Mutating an antibody Fv against ThiS

The binder covers a helix of Actinomyces thiamine biosynthesis protein ThiS, along with a neighbouring strand and loop. All structures and binding effects here are computed, not measured.

Target: MIATFFDYTVEFSKVNQLSEVVSIMAQECPEFTDACLLDQKNLHPSVIVVVDGVVINQTRDSCLSGASSVEFLLQLSGG

Starting Fv: VH: EVQLVESGGGLVQPGGSLRLSCAASGFTIDDYYMHWVRQAPGKGLEWVASINAYVDLTSYADSVKGRFTISADTSKNTAYLQMNSLRAEDTAVYYCARFLQEGPFSPPLGALDYWGQGTLVTVSS VL: DIQMTQSPSSLSASVGDRVTITCRASQSISSNLLAWYQQKPGKAPKLLIYSASTLQSGVPSRFSGSRSGTDFTLTISSLQPEDFATYYCQQRYSASRLTFGQGTKVELK

This is the structural model for those sequences.
């Protein structure tokens, strides 16, 4: 699985839950923690999560079994 | 009791290869980032590589990328450093060390709390 | 990546002296994820302080750490004979990537 936030890319295996992917990204990328997490732990609900090119619901679709890629996108706010 | 024991060091010619081992006891290595740190004779500490064996995540210093490979065998609770295309500047004592953390997904605390005794690698023509 | 510069490179001191070693980050870091290590000749480094100011278990209370901006300081309040060693700071960018200072040798004068 490859996880991406802007130009940061992390490749890892053996995890199937979105919460685990978020934890690994937080360990590897302080910019991800600062931009994407509430309270330095929980993914902000406004973060767009794209799994294998498909936008998912963060809570309903938290199991990522078989996914090849996860991308974390910030919503455009106009400023 | 937490222990780390390095082995596999020795004398090797330039261009040669060695594999270092770090046998861990008193903890499970896939719960921690494991690190290799080296020290050339009379010099300071230099970070070399790390592995998170729980998720198969590895990182390398620029000075060793493409030549060194860090790995782990969790069934033997042992980390490895495969060193290829060795150069004179790779001559050092190689330490393995454990990164202080409270499990594979916890926020890291930024320190190496346990170190092995080191194993000497000498690259000499 | 963050570069760490220690000062001084070496110092001479007497038993009972107050010793201060500084480690400066090349840029501001958002956390106190700096550690201090002691190393004696022929031995592995030993963790003294993590998170800038937290003493590792079993480390004497004469060791302390502090931060001011990009400057991190290790202080030995009253130097003991066993404290003659080389001291390294270490900064963490992430869990997988570390940077060490060049070291400070504390010698008996």
């Amino acid at each position: 699985m490859i996880a991406t936030f802007f130009d940061y890319t992390v490749e890892f295996s053996k995890v199937n839950q979105l919460s685990e992917v978020v934890s690994i990204m937080a360990q590897e990328c302080p910019e991800f923690t600062d931009a994407c997490l509430l309270d330095q732990k929980n993914l902000h609900p406004s973060v767009i999560v794209v799994v294998d090119g498909v936008v998912i619901n963060q809570t309903r679709d938290s199991c990522l079994s078989g996914a090849s890629s996860v991308e974390f996108l910030l919503q455009l706010s106009g400023g | 009791e937490v222990q780390l024991v390095e082995s596999g060091g020795g004398l090797v010619q330039p261009g040669g290869s060695l594999r270092l081992s770090c046998a861990a006891s008193g903890f499970t290595i896939d719960d921690y980032y494991m690190h290799w740190v080296r020290q050339a004779p009379g010099k300071g500490l230099e970070w070399v590589a790390s592995i998170n064996a729980y998720v198969d995540l590895t990182s390398y210093a620029d000075s060793v990328k493409g030549r060194f490979t860090i790995s782990a065998d969790t069934s033997k609770n042992t980390a490895y450093l495969q060193m290829n295309s060795l150069r004179a500047e790779d001559t050092a004592v190689y330490y393995c060390a454990r990164f202080l953390q409270e499990g594979p997904f916890s926020p890291p605390l930024g320190a190496l709390d346990y170190w092995g005794q080191g194993t000497l690698v000498t690259v000499s023509s | 990546d963050i570069q760490m510069t220690q000062s001084p490179s070496s110092l001479s001191a007497s038993v009972g002296d107050r010793v201060t070693i500084t480690c400066r980050a090349s840029q501001s870091i958002s956390s106190n994820l700096l550690a201090w290590y002691q190393q004696k000749p022929g031995k592995a480094p030993k963790l003294l302080i993590y998170s800038a100011s937290t003493l590792q278990s079993g480390v004497p209370s004469r060791f302390s750490g502090s931060r001011s901006g990009t400057d991190f300081t290790l202080t030995i309040s009253s130097l003991q004979p066993e404290d003659f060693a080389t001291y390294y700071c270490q900064q963490r960018y992430s869990a997988s990537r570390l940077t060490f200072g060049q070291g400070t040798k504390v010698e008996l004068k």

Numbering is sequential along each chain. Binder residues are marked heavy or light, and unmarked residues are the target's. Each round mutates the template, the best design so far.

Round 1 makes heavy P104H and heavy F105H. The proline's backbone hydrogen-bonds to Q27, and the phenylalanine rests against V15, E20, S23 and I24. Predicted binding is weaker than in the template. Neither histidine keeps a firm contact, and heavy D56 loses S13 and K14. Histidine may be too polar to replace the phenylalanine, though either mutation could contribute.

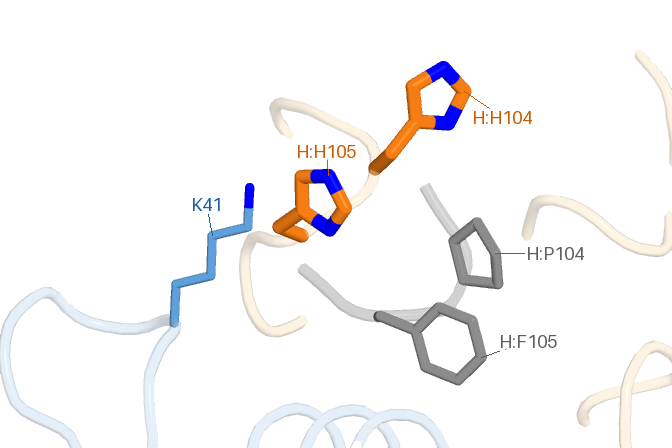
Heavy F105H and heavy P104H, with the old binder laid onto the new pose: old side chains gray, new ones orange, target K41 blue. These views use one predicted model apiece and draw its polar contacts as dashes; the discussion ignores those that don't recur across predictions.

Round 2 makes heavy S59Y, at a serine that grazes E28. The mutation is predicted to be highly detrimental to binding. No reliable pose emerges, perhaps because tyrosine is too bulky here.

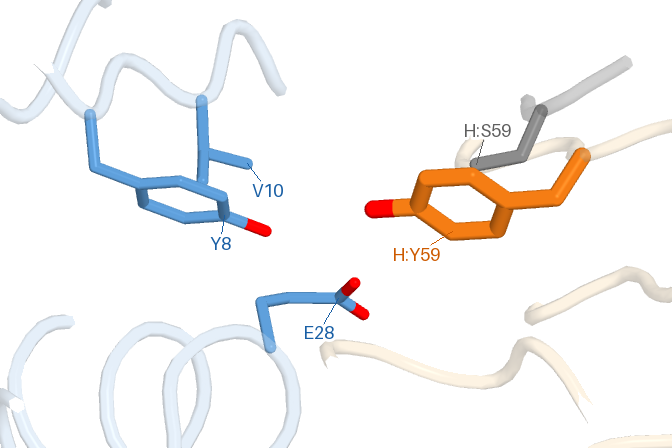
Heavy S59Y with target Y8, V10 and E28.

Round 3 makes light R92Q, at an arginine that just reaches Q27. In silico, affinity improves, and the variant becomes the template. The glutamine has no persistent target contact, so direct contacts do not explain the gain.

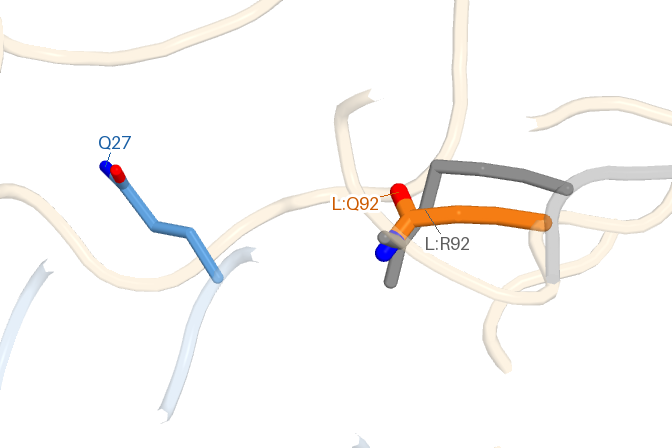
Light R92Q with target Q27.

Round 4 makes heavy V55S and heavy S106I. The valine lies against F12 and I24 and bonds to S13 through its backbone, while the old serine has a backbone hydrogen bond with Q27. The prediction is a much worse binder. Heavy S55 keeps S13 but loses the packing, and heavy I106 only brushes Q27. Heavy Y33 and light Y93 also lose packing against Q27 and P30, respectively. Isoleucine may crowd its loop, but its effect is not isolated.

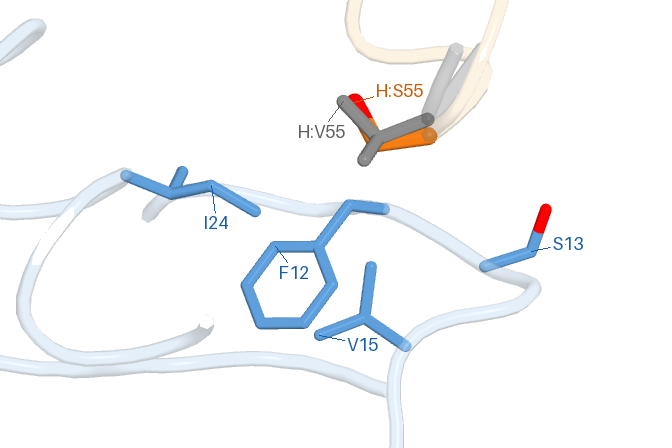
Heavy V55S with target F12, S13, V15 and I24.

Round 5 makes heavy S106V and light S96A, at serines that hydrogen-bond to Q27 and E28, respectively. The computed verdict is a severely impaired binder. It cannot be placed reliably on the target. Losing a hydroxyl partner for E28 or adding a branched side chain near Q27 could be responsible.

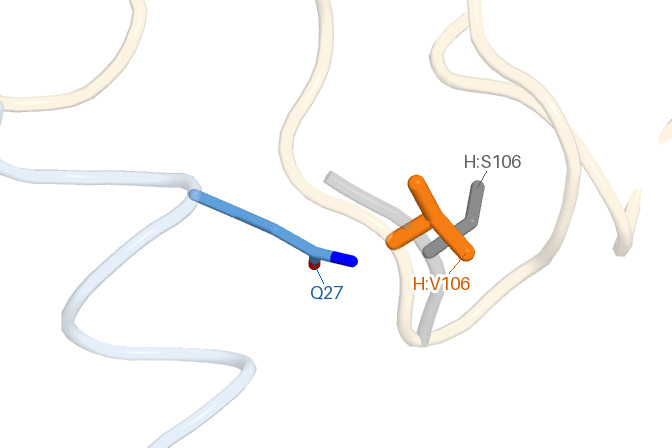
Heavy S106V with target Q27.

Round 6 makes heavy L57D, at a leucine nestled against V10 and E28. The binder is expected to show a large loss in affinity. Its pose is uncertain, plausibly because aspartate removes nonpolar contact and repels E28.

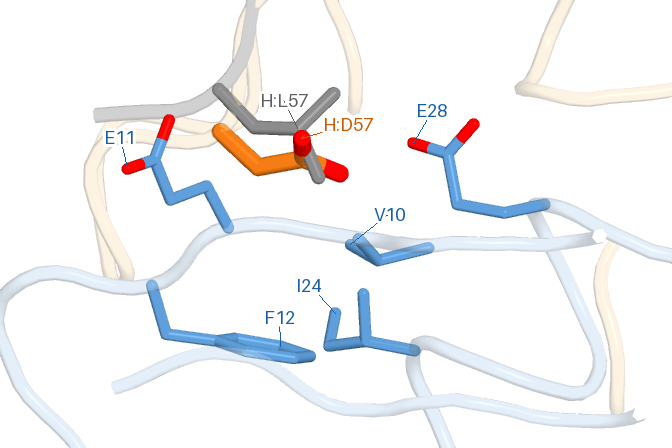
Heavy L57D with target V10, F12 and E28.

Round 7 makes heavy Y33V and heavy D56P. The tyrosine lies against Q27 and E28 and hydrogen-bonds to both, while the aspartate bonds to S13 and forms a salt bridge with K14. Modelled binding is far weaker than in the template. There is no dependable pose, and a likely reason is that neither new side chain can make those polar interactions.

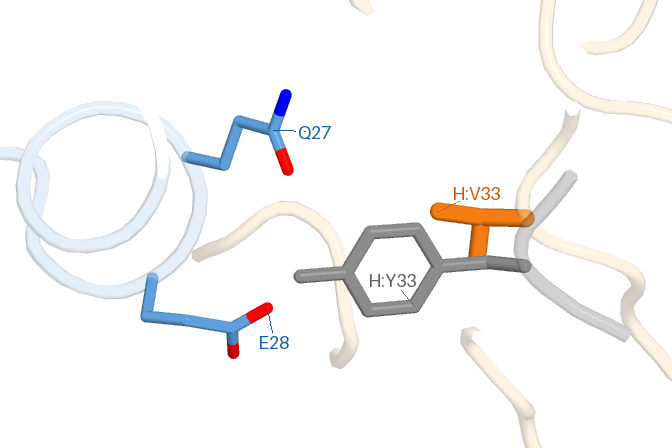
Heavy Y33V with target Q27 and E28.

Round 8 makes heavy Q101Y, at a glutamine in marginal contact with Q27. The mutation is predicted to be detrimental. Tyrosine engages Q27 no better, and heavy Y33 loses its packing there, suggesting that the added ring disturbs a neighbour.

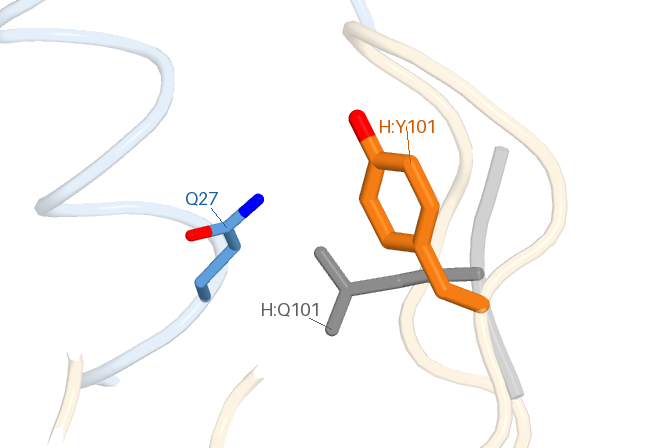
Heavy Q101Y with target Q27.

Round 9 makes heavy Y33L and heavy P104H. The tyrosine holds Q27 and E28, and the proline's backbone bonds to Q27. In silico, affinity declines. Histidine preserves the backbone bond, but leucine makes no lasting contact, which points to the missing ring and hydroxyl without isolating them.

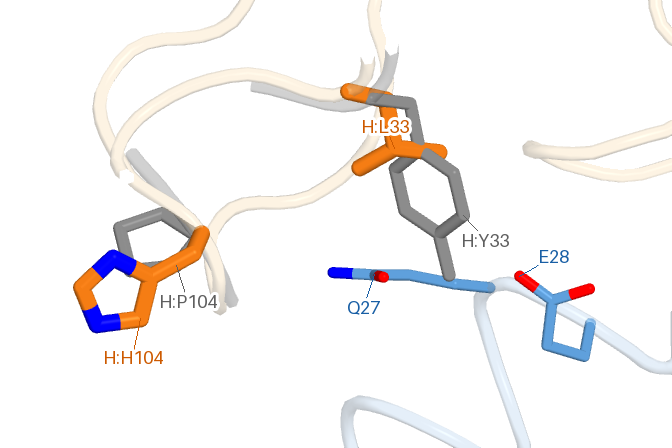
Heavy Y33L and heavy P104H with target Q27 and E28.

Round 10 makes heavy Y54F and light Y93F. The heavy tyrosine skims S13 and K14, while the light one rests on P30 and hydrogen-bonds to E31. The prediction is a worse binder. Heavy F54 stays peripheral, and light F93 loses E31 and scarcely meets P30. The light-chain hydroxyl may anchor its ring, although both hydroxyls are removed together.

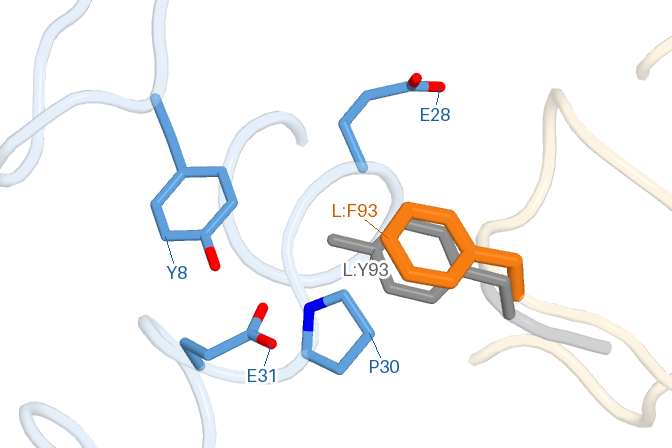
Light Y93F with target Y8, E28, P30 and E31.

Round 11 makes heavy A53W and heavy V55Y. The alanine grazes K14, and the valine contacts F12, S13 and I24. The computed verdict is a greatly impaired binder. Tryptophan gains a backbone hydrogen bond with K14, and tyrosine trades F12 for V15. However, heavy D56 loses its salt bridge and heavy F105 loses V15 and I24, so the large rings seem to displace their neighbours.

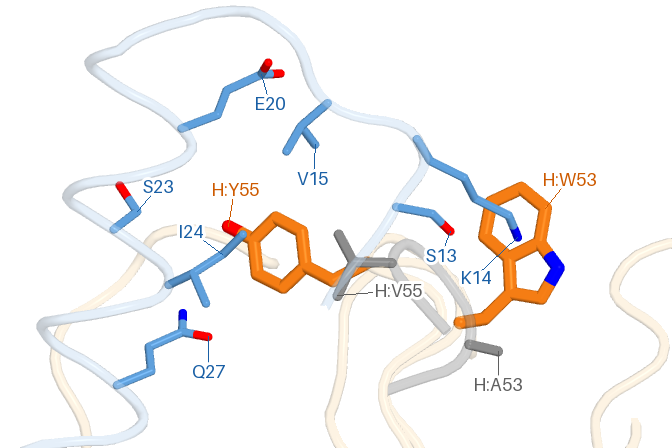
Heavy V55Y and heavy A53W with target S13, K14, V15 and I24.

Round 12 makes heavy V55S and heavy L57I. The valine contacts F12, S13 and I24, and the leucine meets V10 and E28. The binder is expected to gain affinity, and both mutations join light R92Q in the template. Serine keeps I24 and the bond to the S13 backbone, while isoleucine covers V10, F12 and E28. Heavy Y54 gains a hydrogen bond to Q27, and backbone bonds now link heavy A53 to K14 and heavy F105 to S23. Isoleucine may compensate by taking over F12. Given round 4, the serine's effect may depend on its partner, and credit belongs to the pair.

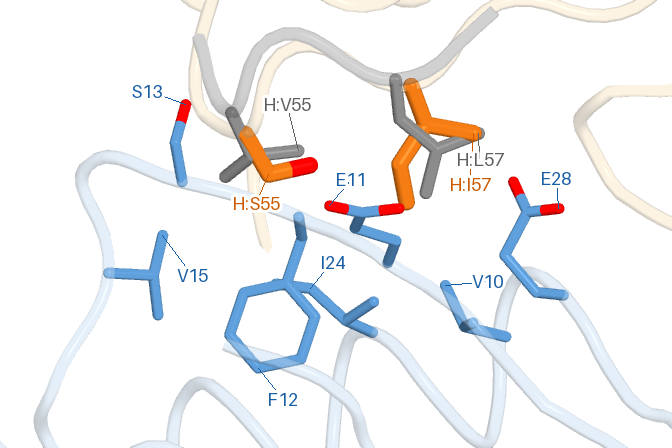
Heavy L57I and heavy V55S with target V10, F12, S13, I24 and E28.

Round 13 makes heavy A53I and heavy S55T. The old residues have backbone bonds with K14 and S13, respectively, and the serine also meets I24. Predicted binding is weaker than in the template. Threonine retains I24, but both bonds vanish, as do those from heavy Y54 to Q27 and heavy F105 to S23. The combined bulk may shift the loop.

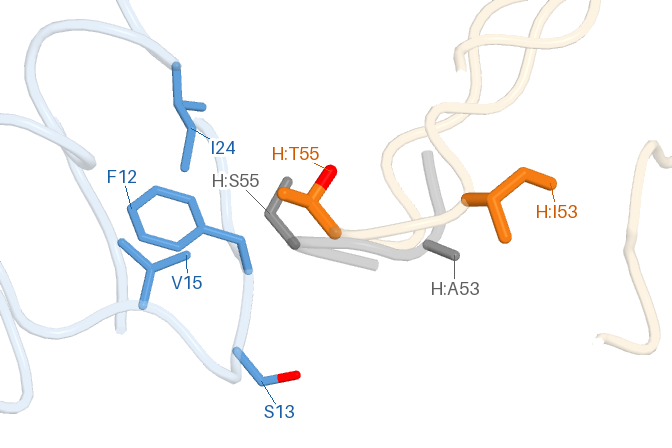
Heavy S55T and heavy A53I with target F12, S13, V15 and I24.

Round 14 makes heavy Y54E and heavy F105T. The tyrosine bonds to Q27, and the phenylalanine covers V15, E20, S23 and I24. The pair is predicted to be very detrimental. No trustworthy pose results. Threonine is probably too small for that patch, and glutamate may be unwelcome near an acidic helix.

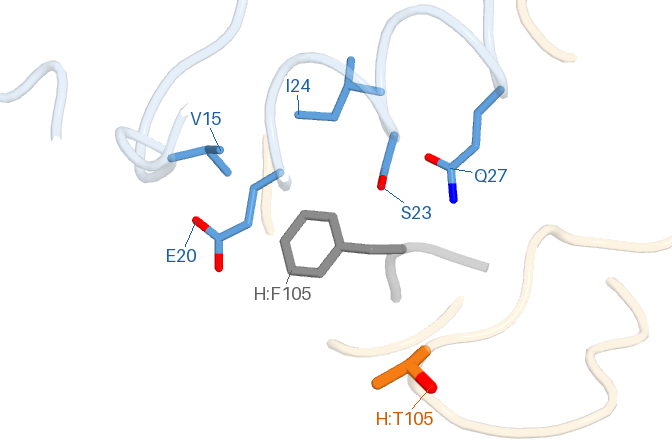
Heavy F105T, laid onto the earlier design's pose, with target V15, E20, S23 and I24.

Round 15 makes heavy Y54Q and heavy P104L, at residues that both hydrogen-bond to Q27. In silico, affinity declines steeply. Leucine keeps the backbone bond, but glutamine loses Q27, heavy S55 leaves I24 and heavy I57 leaves V10. The tyrosine may help seat its loop, though the proline could also matter.

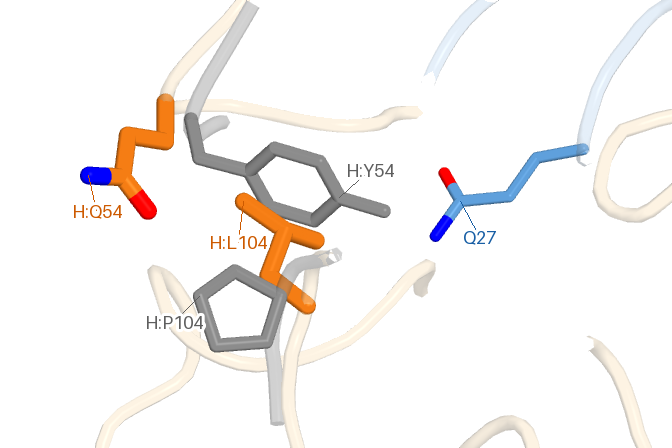
Heavy Y54Q and heavy P104L with target Q27.

Round 16 makes heavy F105Y and light S30L. The phenylalanine covers the patch around I24 and has a backbone bond to S23, while the serine hydrogen-bonds to D34. The prediction is a poorer binder. Tyrosine retains the packing without the S23 bond, leucine loses D34, and heavy Y33 loses its bond to Q27. These polar losses likely account for the decline.

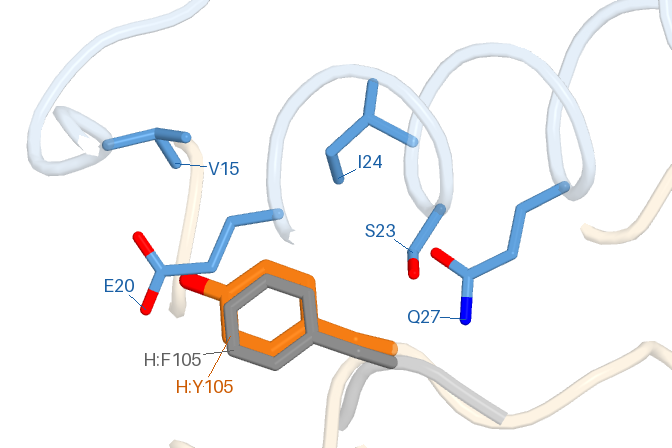
Heavy F105Y with target V15, E20, S23, I24 and Q27.

Round 17 makes heavy D56N and heavy P107S. The aspartate holds S13 and K14, and the proline brushes Q40. The computed verdict is a badly impaired binder. Asparagine only grazes S13, serine stays marginal at Q40, and heavy Y54 and heavy F105 lose contacts. Losing the charge opposite K14 is a plausible cause, as is a more flexible loop without proline.

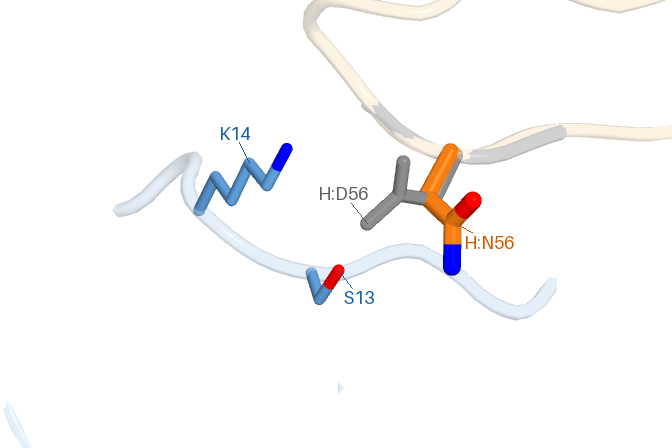
Heavy D56N with target S13 and K14.

Round 18 makes heavy I57D, at the isoleucine covering V10, F12 and E28. A large loss in affinity is expected. As in round 6, the pose is unresolved, suggesting that an acid suits neither the nonpolar patch nor E28.

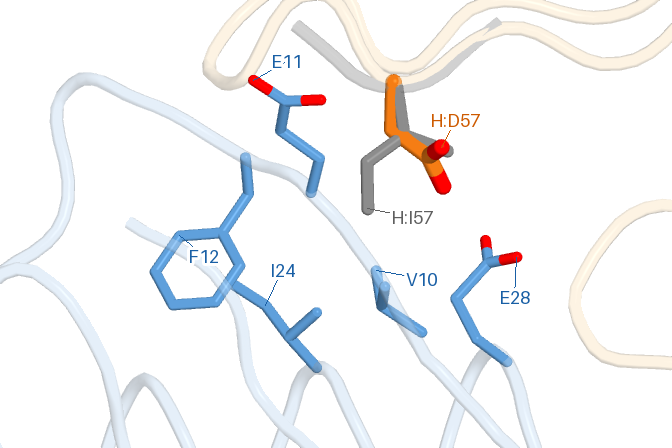
Heavy I57D, laid onto the earlier design's pose, with target V10, F12 and E28.

The best design is the round 12 variant, carrying light R92Q, heavy V55S and heavy L57I. It is predicted to bind far better than the start, with moderate confidence in its interface.

Final Fv: VH: EVQLVESGGGLVQPGGSLRLSCAASGFTIDDYYMHWVRQAPGKGLEWVASINAYSDITSYADSVKGRFTISADTSKNTAYLQMNSLRAEDTAVYYCARFLQEGPFSPPLGALDYWGQGTLVTVSS VL: DIQMTQSPSSLSASVGDRVTITCRASQSISSNLLAWYQQKPGKAPKLLIYSASTLQSGVPSRFSGSRSGTDFTLTISSLQPEDFATYYCQQQYSASRLTFGQGTKVELK

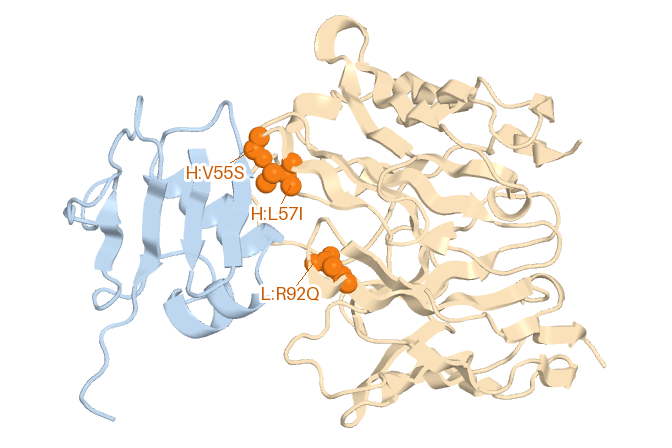
The final complex, with the target pale blue, the binder pale orange and the mutated side chains as orange spheres.

The predictions favor surrounding Q27 and E28 with hydrogen bonds: tyrosines at heavy 33 and 54, serine at light 96, and backbone links at heavy 104, heavy 106 and light 95. They favor nonpolar cover from phenylalanine at heavy 105 over V15 and I24, and from isoleucine at heavy 57, paired with serine at heavy 55, over V10 and F12. At the edges, they prefer aspartate at heavy 56 opposite K14, and hydroxyls at light 93 and 30 facing E31 and D34. Glutamine is preferred over arginine at light 92.

Single mutations argue against aspartate at heavy 57 and tyrosine at heavy 59 or 101. Paired mutations warn, less decisively, against bulk at heavy 53 and 55, branched nonpolar residues at heavy 106, and removing the polar partners above.